Mutating a nanobody against a DUF2249 protein

The target is a DUF2249 domain-containing protein from Alkalimarinus.

Target sequence: MKVIDLDVSELEPPEPYALAVQHLVSLPDESILNMIHRQEPFPLYQTADEMGFFHQTTFASEGVVHIYFWHKDDRAAADYLSKQELLG

Starting nanobody, numbered sequentially along the chain: QVQLVESGGGLVQAGGSLRLSCAASGFTGRIFLMAWYRQAPGKEREWVAAIYVTNDEIKYADSVKGRFTISRDNAKNTVYLQMNSLKPEDTAVYYCYVVSSPEYWGQGTQVTVSA

Backbone model:
């Protein structure tokens, strides 16, 4: 299972969105995008859903948010996240 | 082929107005975001305004709030920037930016605001 880290926590709008979309377009099967941000990227949730991705948001610490994205039909990714207890 | 064609730049006195246009053509995929950036001499390129196409959310940089208005024409894939109450500090090359797959930049249009 490949987890790809994308840290956008120091970037300003609209760059976090733009970079995330770029990564999602090319995200392979058996891969998970871990977007690291300072806040929830609400516009991206609708976009990712329409592109065929599930997401799971976790709050790691004060001001640090992880948003995991994976293909909706990727069972390997879903199983991996389940074993890491990242799916709520 | 993908093209972004900017227009509407020029020389204007402080307090004046300009309207920038960016006509986007040749896209075969979905457009997710349309935005304007600017770069003044000796400064880093900075974001000005954006439309998130999927939910029509609009955001502005603090330096232009209340003075600039971003809008788009869905039928023509054209994004506009109405710039009012212009200041010398707004002098820059203004770039159209479009996120699809992949992202695209325009060539820029010069805006010069004289005191």
């Amino acid at each position: 299972m490949k987890v790809i880290d994308l840290d956008v926590s120091e970037l300003e709008p609209p760059e976090p969105y733009a970079l995330a979309v770029q990564h999602l377009v090319s995200l392979p099967d058996e891969s998970i995008l871990n977007m690291i941000h300072r806040q929830e990227p609400f516009p991206l949730y609708q976009t990712a859903d329409e592109m065929g991705f599930f997401h799971q948001t976790t709050f790691a610490s004060e001001g640090v948010v992880h948003i995991y994205f994976w293909h909706k039909d990727d069972r390997a990714a879903a199983d991996y996240l389940s074993k890491q207890e990242l799916l709520g | 082929q993908v093209q972004l064609v900017e227009s509407g730049g020029g020389l204007v006195q402080a307090g004046g107005s300009l309207r920038l246009s960016c006509a986007a053509s040749g896209f075969t995929g979905r457009i997710f975001l349309m935005a304007w950036y600017r770069q003044a001499p000796g400064k880093e390129r900075e974001w000005v305004a954006a439309i998130y196409v999927t939910n029509d959310e609009i955001k502005y940089a603090d330096s232009v709030k209340g003075r600039f208005t971003i809008s788009r024409d869905n039928a023509k894939n054209t994004v506009y920037l109405q710039m009012n109450s212009l200041k010398p500090e707004d002098t820059a090359v203004y770039y159209c930016y479009v996120v699809s797959s992949p992202e695209y930049w325009g060539q820029g249009t010069q805006v010069t605001v004289s005191a």

Every structure and outcome here is a computed prediction, with no binding measurement behind it.

1. The first mutant carries T54→V in CDR2, replacing a threonine that forms a backbone hydrogen bond with target Q46 and also bonds to T47. Predicted binding is much stronger, and this becomes the working design. V54 rests against target Q46, while binder S100 gains a backbone hydrogen bond with target Q22. Valine swaps a hydroxyl for a methyl group, so this site probably prefers a nonpolar surface.

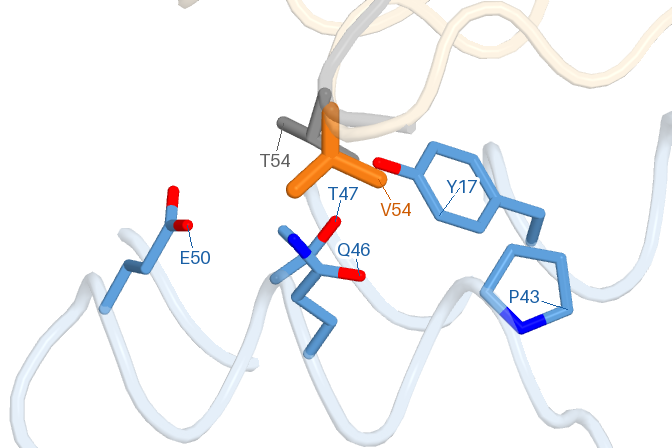
T54→V beside target Q46, T47 and E50, with the old side chain gray, the new one orange and target residues blue. These views use one predicted model apiece and draw its polar contacts as dashes; the text counts only contacts that most of the models share.

2. Next comes N55→R + S100→L + S101→N + E103→Y. On the target, N55 grazes P43 and Q46, S100 bonds to Q22, S101 meets V25, and E103 brushes Q22. The mutant is predicted to bind much more weakly and is dropped. R55 hydrogen-bonds to the target's F42 backbone and contacts P43, while N101 and Y103 meet target V25 and Q22, respectively. L100 finds no lasting partner, and binder F32 and K59 lose target V21 and P13. These losses may outweigh the gains.

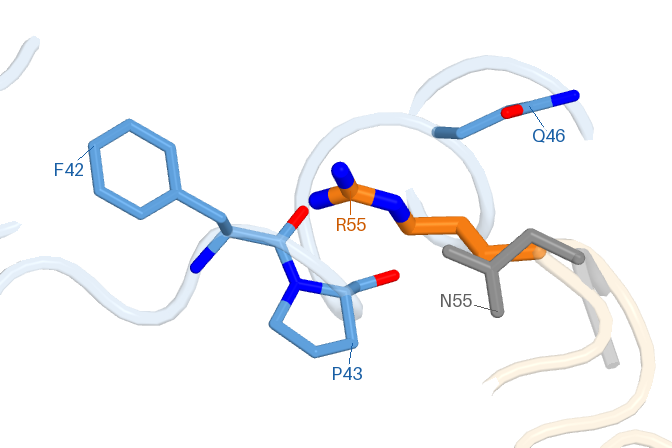
N55→R with target F42, P43 and Q46.

3. R30→G + F32→V + Y52→F + P102→N alters all three CDRs. R30 forms a salt bridge with target E50, and F32 lies against target Y17, V21, T47 and M51. Y52 contacts target P14, Y17 and P43, and P102 skims target Q22. Predicted binding weakens sharply, so the working design stands. No reliable binding arrangement emerges; losing both a charge pair and a large ring is a plausible cause.

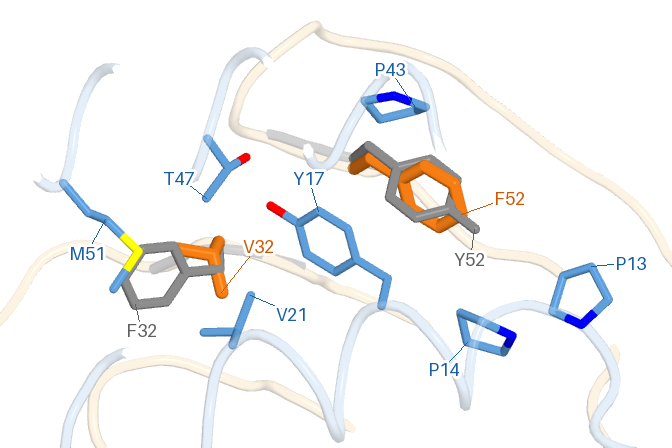
F32→V + Y52→F laid onto the working design's pose, near target P14, Y17, V21 and P43.

4. Y52→M alone replaces the ring that touches target P14, Y17 and P43. The result is much weaker predicted binding, and tyrosine stays. The mutant cannot be placed on the target with confidence. Flexible methionine presumably cannot stand in for a rigid ring tipped with a hydroxyl.

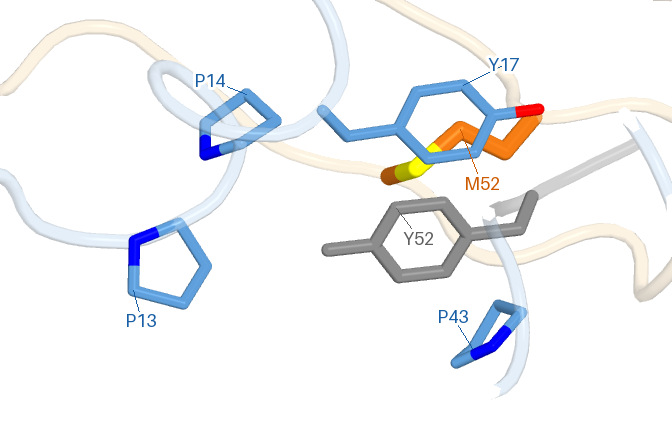
Y52→M among target P13, P14, Y17 and P43.

5. F32→T + Y52→E + S100→G + S101→I changes both rings that meet target Y17, along with the serines at target Q22 and V25. With predicted binding far weaker, none of these is kept. The mutant's position is too uncertain to assign contacts, but polar and charged replacements probably suit the largely nonpolar patch around target Y17 poorly.

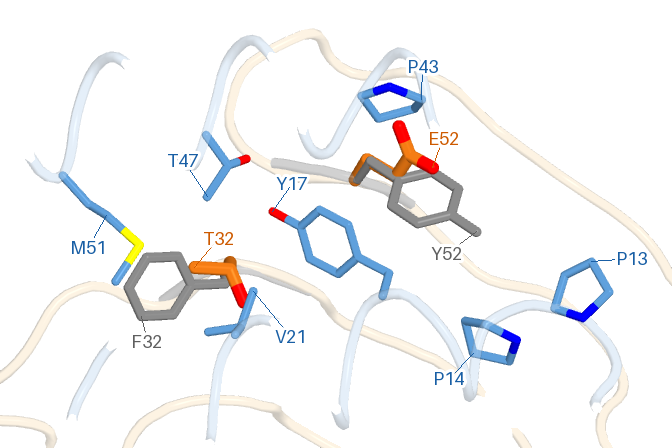
F32→T + Y52→E overlaid on the working design's pose, with target Y17, V21, P43 and M51.

6. P102→Q replaces a CDR3 proline that only brushes target Q22. Predicted binding is essentially unchanged, and the working design keeps proline. Glutamine makes the same glancing contact, suggesting that this side chain contributes little to the interface.

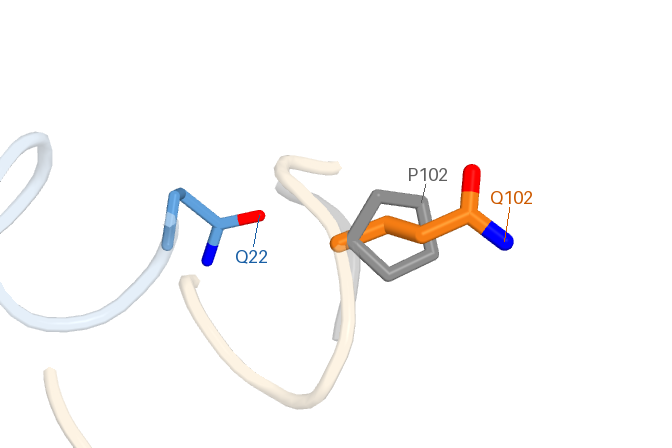
P102→Q next to target Q22.

7. In F32→Y + A50→W + N55→L + P102→G, the outgoing F32 contacts target Y17, V21, T47 and M51, and A50 meets target P14. N55 lightly touches target P43 and Q46, as P102 does target Q22. Predicted binding is stronger, and all four mutations enter the working design. Y32 keeps its predecessor's contacts except target Y17, W50 spans target P13 and P14, and L55 settles onto target P43 and Q46. G102 remains marginal. Binder V54 now reaches target T47 and E50, and binder E103 closes on target Q22, although binder W47 and K59 leave target P13. Better nonpolar coverage of the prolines may explain the gain, but no single mutation can be credited.

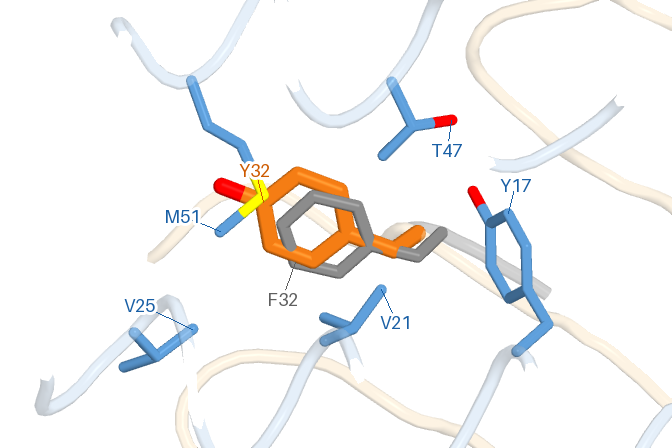
F32→Y with target Y17, V21, T47 and M51.

8. Y52→G removes the side chain lying against target Y17 and P43. Binding is predicted to be far weaker, and the mutant is set aside. No dependable complex is modelled. Glycine probably leaves a gap and may also loosen CDR2.

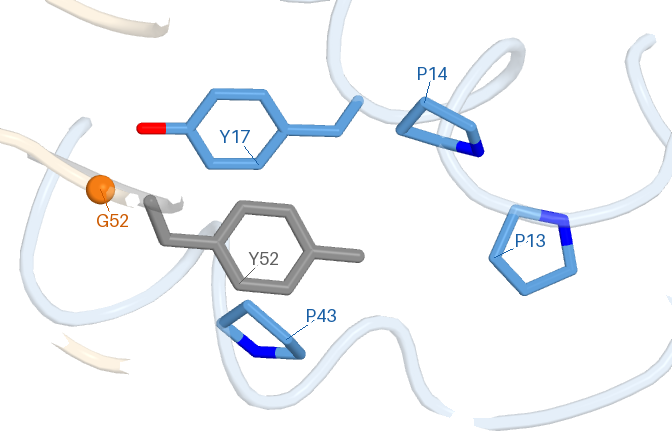
Y52→G placed on the working design's pose, beside target P14, Y17 and P43.

9. Y52→F + E103→V takes the hydroxyl off the ring at target Y17 and P43 and replaces the glutamate at target Q22. Much weaker predicted binding rules out the pair. V103 still meets target Q22, but F52 contacts target P14 and Y17, leaving P43. Neighbouring contacts rearrange, with binder Y32 losing target V21 and T47, so the loops may sit less well.

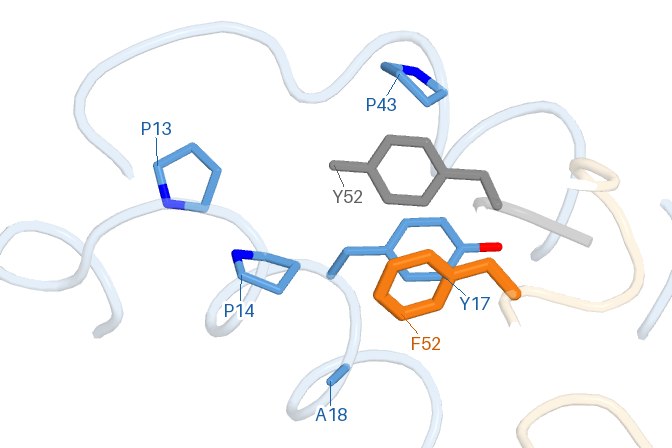
Y52→F near target P14, Y17, A18 and P43.

10. Y97→F + E103→H changes the CDR3 residues resting on target A18 and Q22, respectively. Predicted binding strengthens, making this the working design. F97 retains target A18, while H103 hydrogen-bonds to that residue's backbone and lies against target A18, L19 and Q22. A compact ring that can also hydrogen-bond seems well matched to this helix, though the two mutations are not tested separately.

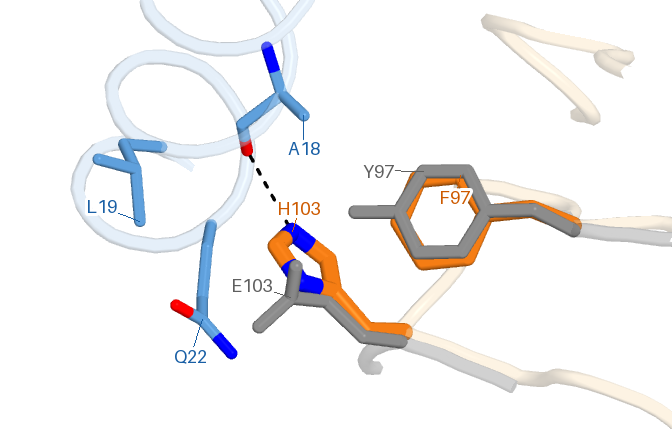
Y97→F + E103→H beside target A18, L19 and Q22.

11. Y52→F now appears alone, at the ring contacting target Y17 and P43. Predicted binding is much weaker, so Y52 remains. Phenylalanine keeps both contacts, although a salt bridge between binder R45 and target E15 disappears elsewhere. The hydroxyl appears to matter, but it has no modelled hydrogen bond to the target, and the local contacts do not explain why.

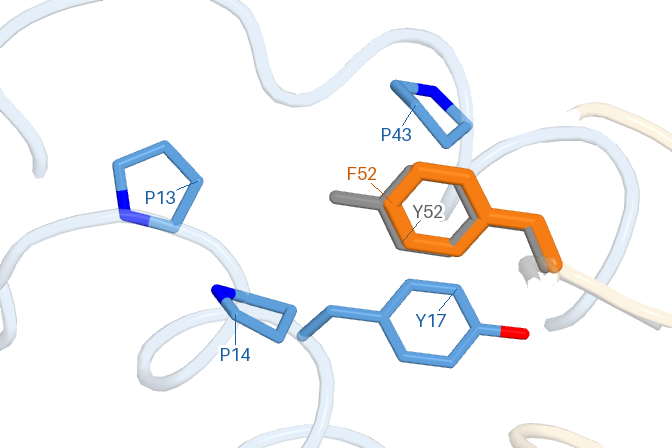
Y52→F with target P13, P14, Y17 and P43.

12. L55→Y + S100→N replaces the leucine on target P43 and Q46 and a serine now grazing target V25. The pair gives weaker predicted binding and is not kept. Y55 has the same partners as leucine, N100 skims target V21 and V25, and binder Y32 gains target Y17. These contacts offer no clear reason for the decline.

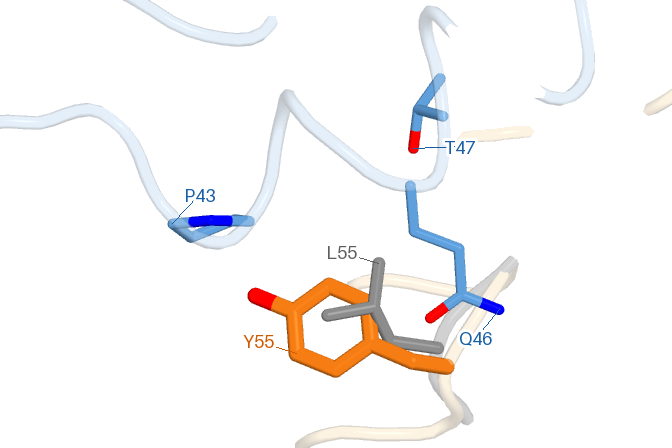
L55→Y beside target P43, Q46 and T47.

13. The next mutant is Y32→T + L33→V + W50→F + V54→W. On the target, Y32 covers V21, T47 and M51; L33 meets P14 and Y17; W50 spans P13 and P14; and V54 touches Q46, T47 and E50. Predicted binding becomes far weaker, and all four mutations are discarded. The mutant has no trustworthy placement. Shrinking three side chains while enlarging a fourth probably spoils the match in shape.

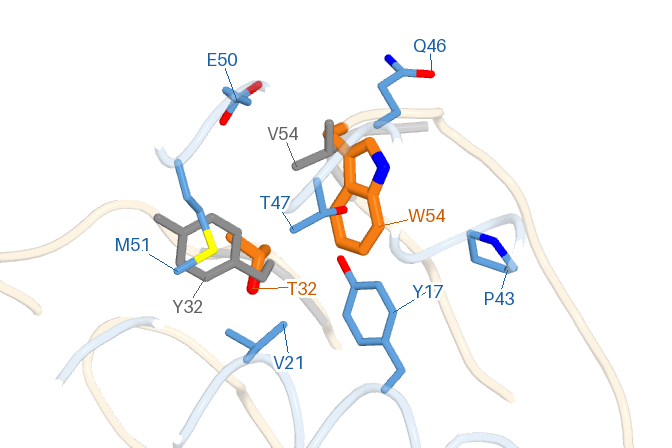
Y32→T + V54→W superimposed on the working design's pose, near target V21, Q46, T47 and M51.

14. Y52→F + S101→N alters the tyrosine at target Y17 and P43 and a serine just touching target V25. The prediction is much weaker binding, leaving the working design as it is. N101 stays peripheral, but the nanobody shifts: F52 meets target P14, Y17 and A18, binder L33 loses target P14 and Y17, and binder Y32 loses target V21. Judging from mutant 11, the missing hydroxyl could be enough to account for the decline.

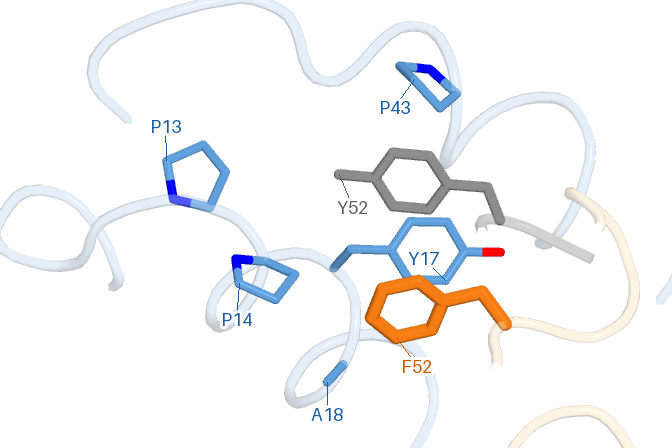
Y52→F among target P13, P14, Y17, A18 and P43.

15. Y32→W + V99→G enlarges the ring on target V21, T47 and M51 and removes the side chain on target A18 and V21. Predicted binding weakens greatly, and neither is retained. W32 preserves the ring's contacts, but G99 makes no steady contact. Binder F97 also loses target A18, and binder R45 its salt bridge to target E15. A cavity left by valine is a likely, though untested, cause.

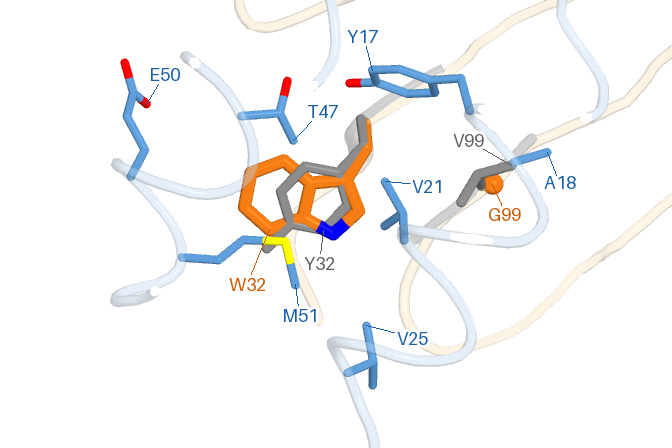
Y32→W + V99→G with target A18, V21, T47 and M51.

16. L33→F puts a ring in place of the leucine against target P14 and Y17. Predicted binding is far weaker, and leucine stays. F33 touches the same residues, but binder F97 loses target A18. The extra bulk may hold the neighbouring surfaces apart.

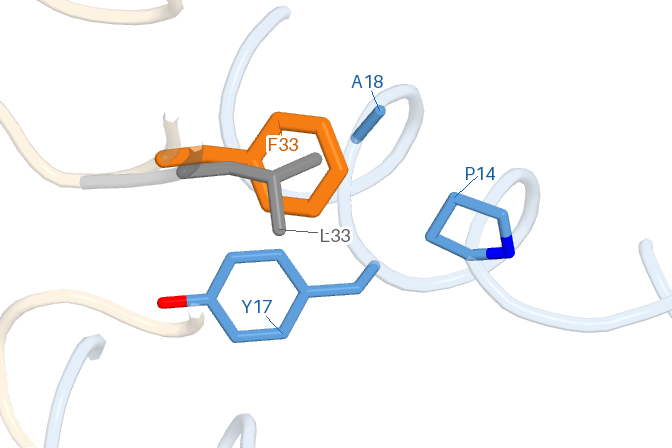
L33→F beside target P14, Y17 and A18.

The best design is mutant 10, which carries F32→Y + A50→W + T54→V + N55→L + Y97→F + P102→G + E103→H. Its interface is confidently modelled, and its predicted binding is much stronger than the starting nanobody's.

Final sequence: QVQLVESGGGLVQAGGSLRLSCAASGFTGRIYLMAWYRQAPGKEREWVAWIYVVLDEIKYADSVKGRFTISRDNAKNTVYLQMNSLKPEDTAVYYCFVVSSGHYWGQGTQVTVSA

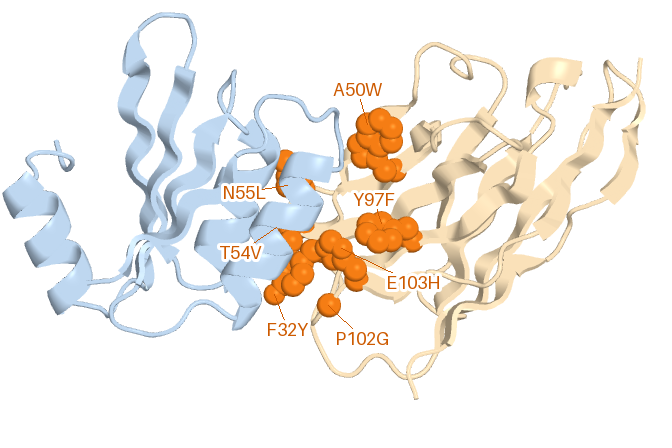
The final complex, with the target pale blue, the binder pale orange and side chains that differ from the start as orange spheres.

Against this target, the predictions favor closely fitted, mostly nonpolar side chains. The clearest preferences, each isolated by a single mutation, are tyrosine at binder position 52 against target Y17 and P43, leucine over phenylalanine at 33 against target P14 and Y17, and valine over threonine at 54 beside target Q46.

Combined mutations support an aromatic ring at 32 over target V21, T47 and M51, W50 and L55 on the target's prolines, and F97, V99 and H103 around target A18. Binder R30 and R45 add salt bridges to target E50 and E15, and binder W47 contacts target P14 and E15. Position 102 appears tolerant. The predictions argue against replacing Y52, even with phenylalanine, against enlarging L33 and, less directly, against small side chains at 32 or 99.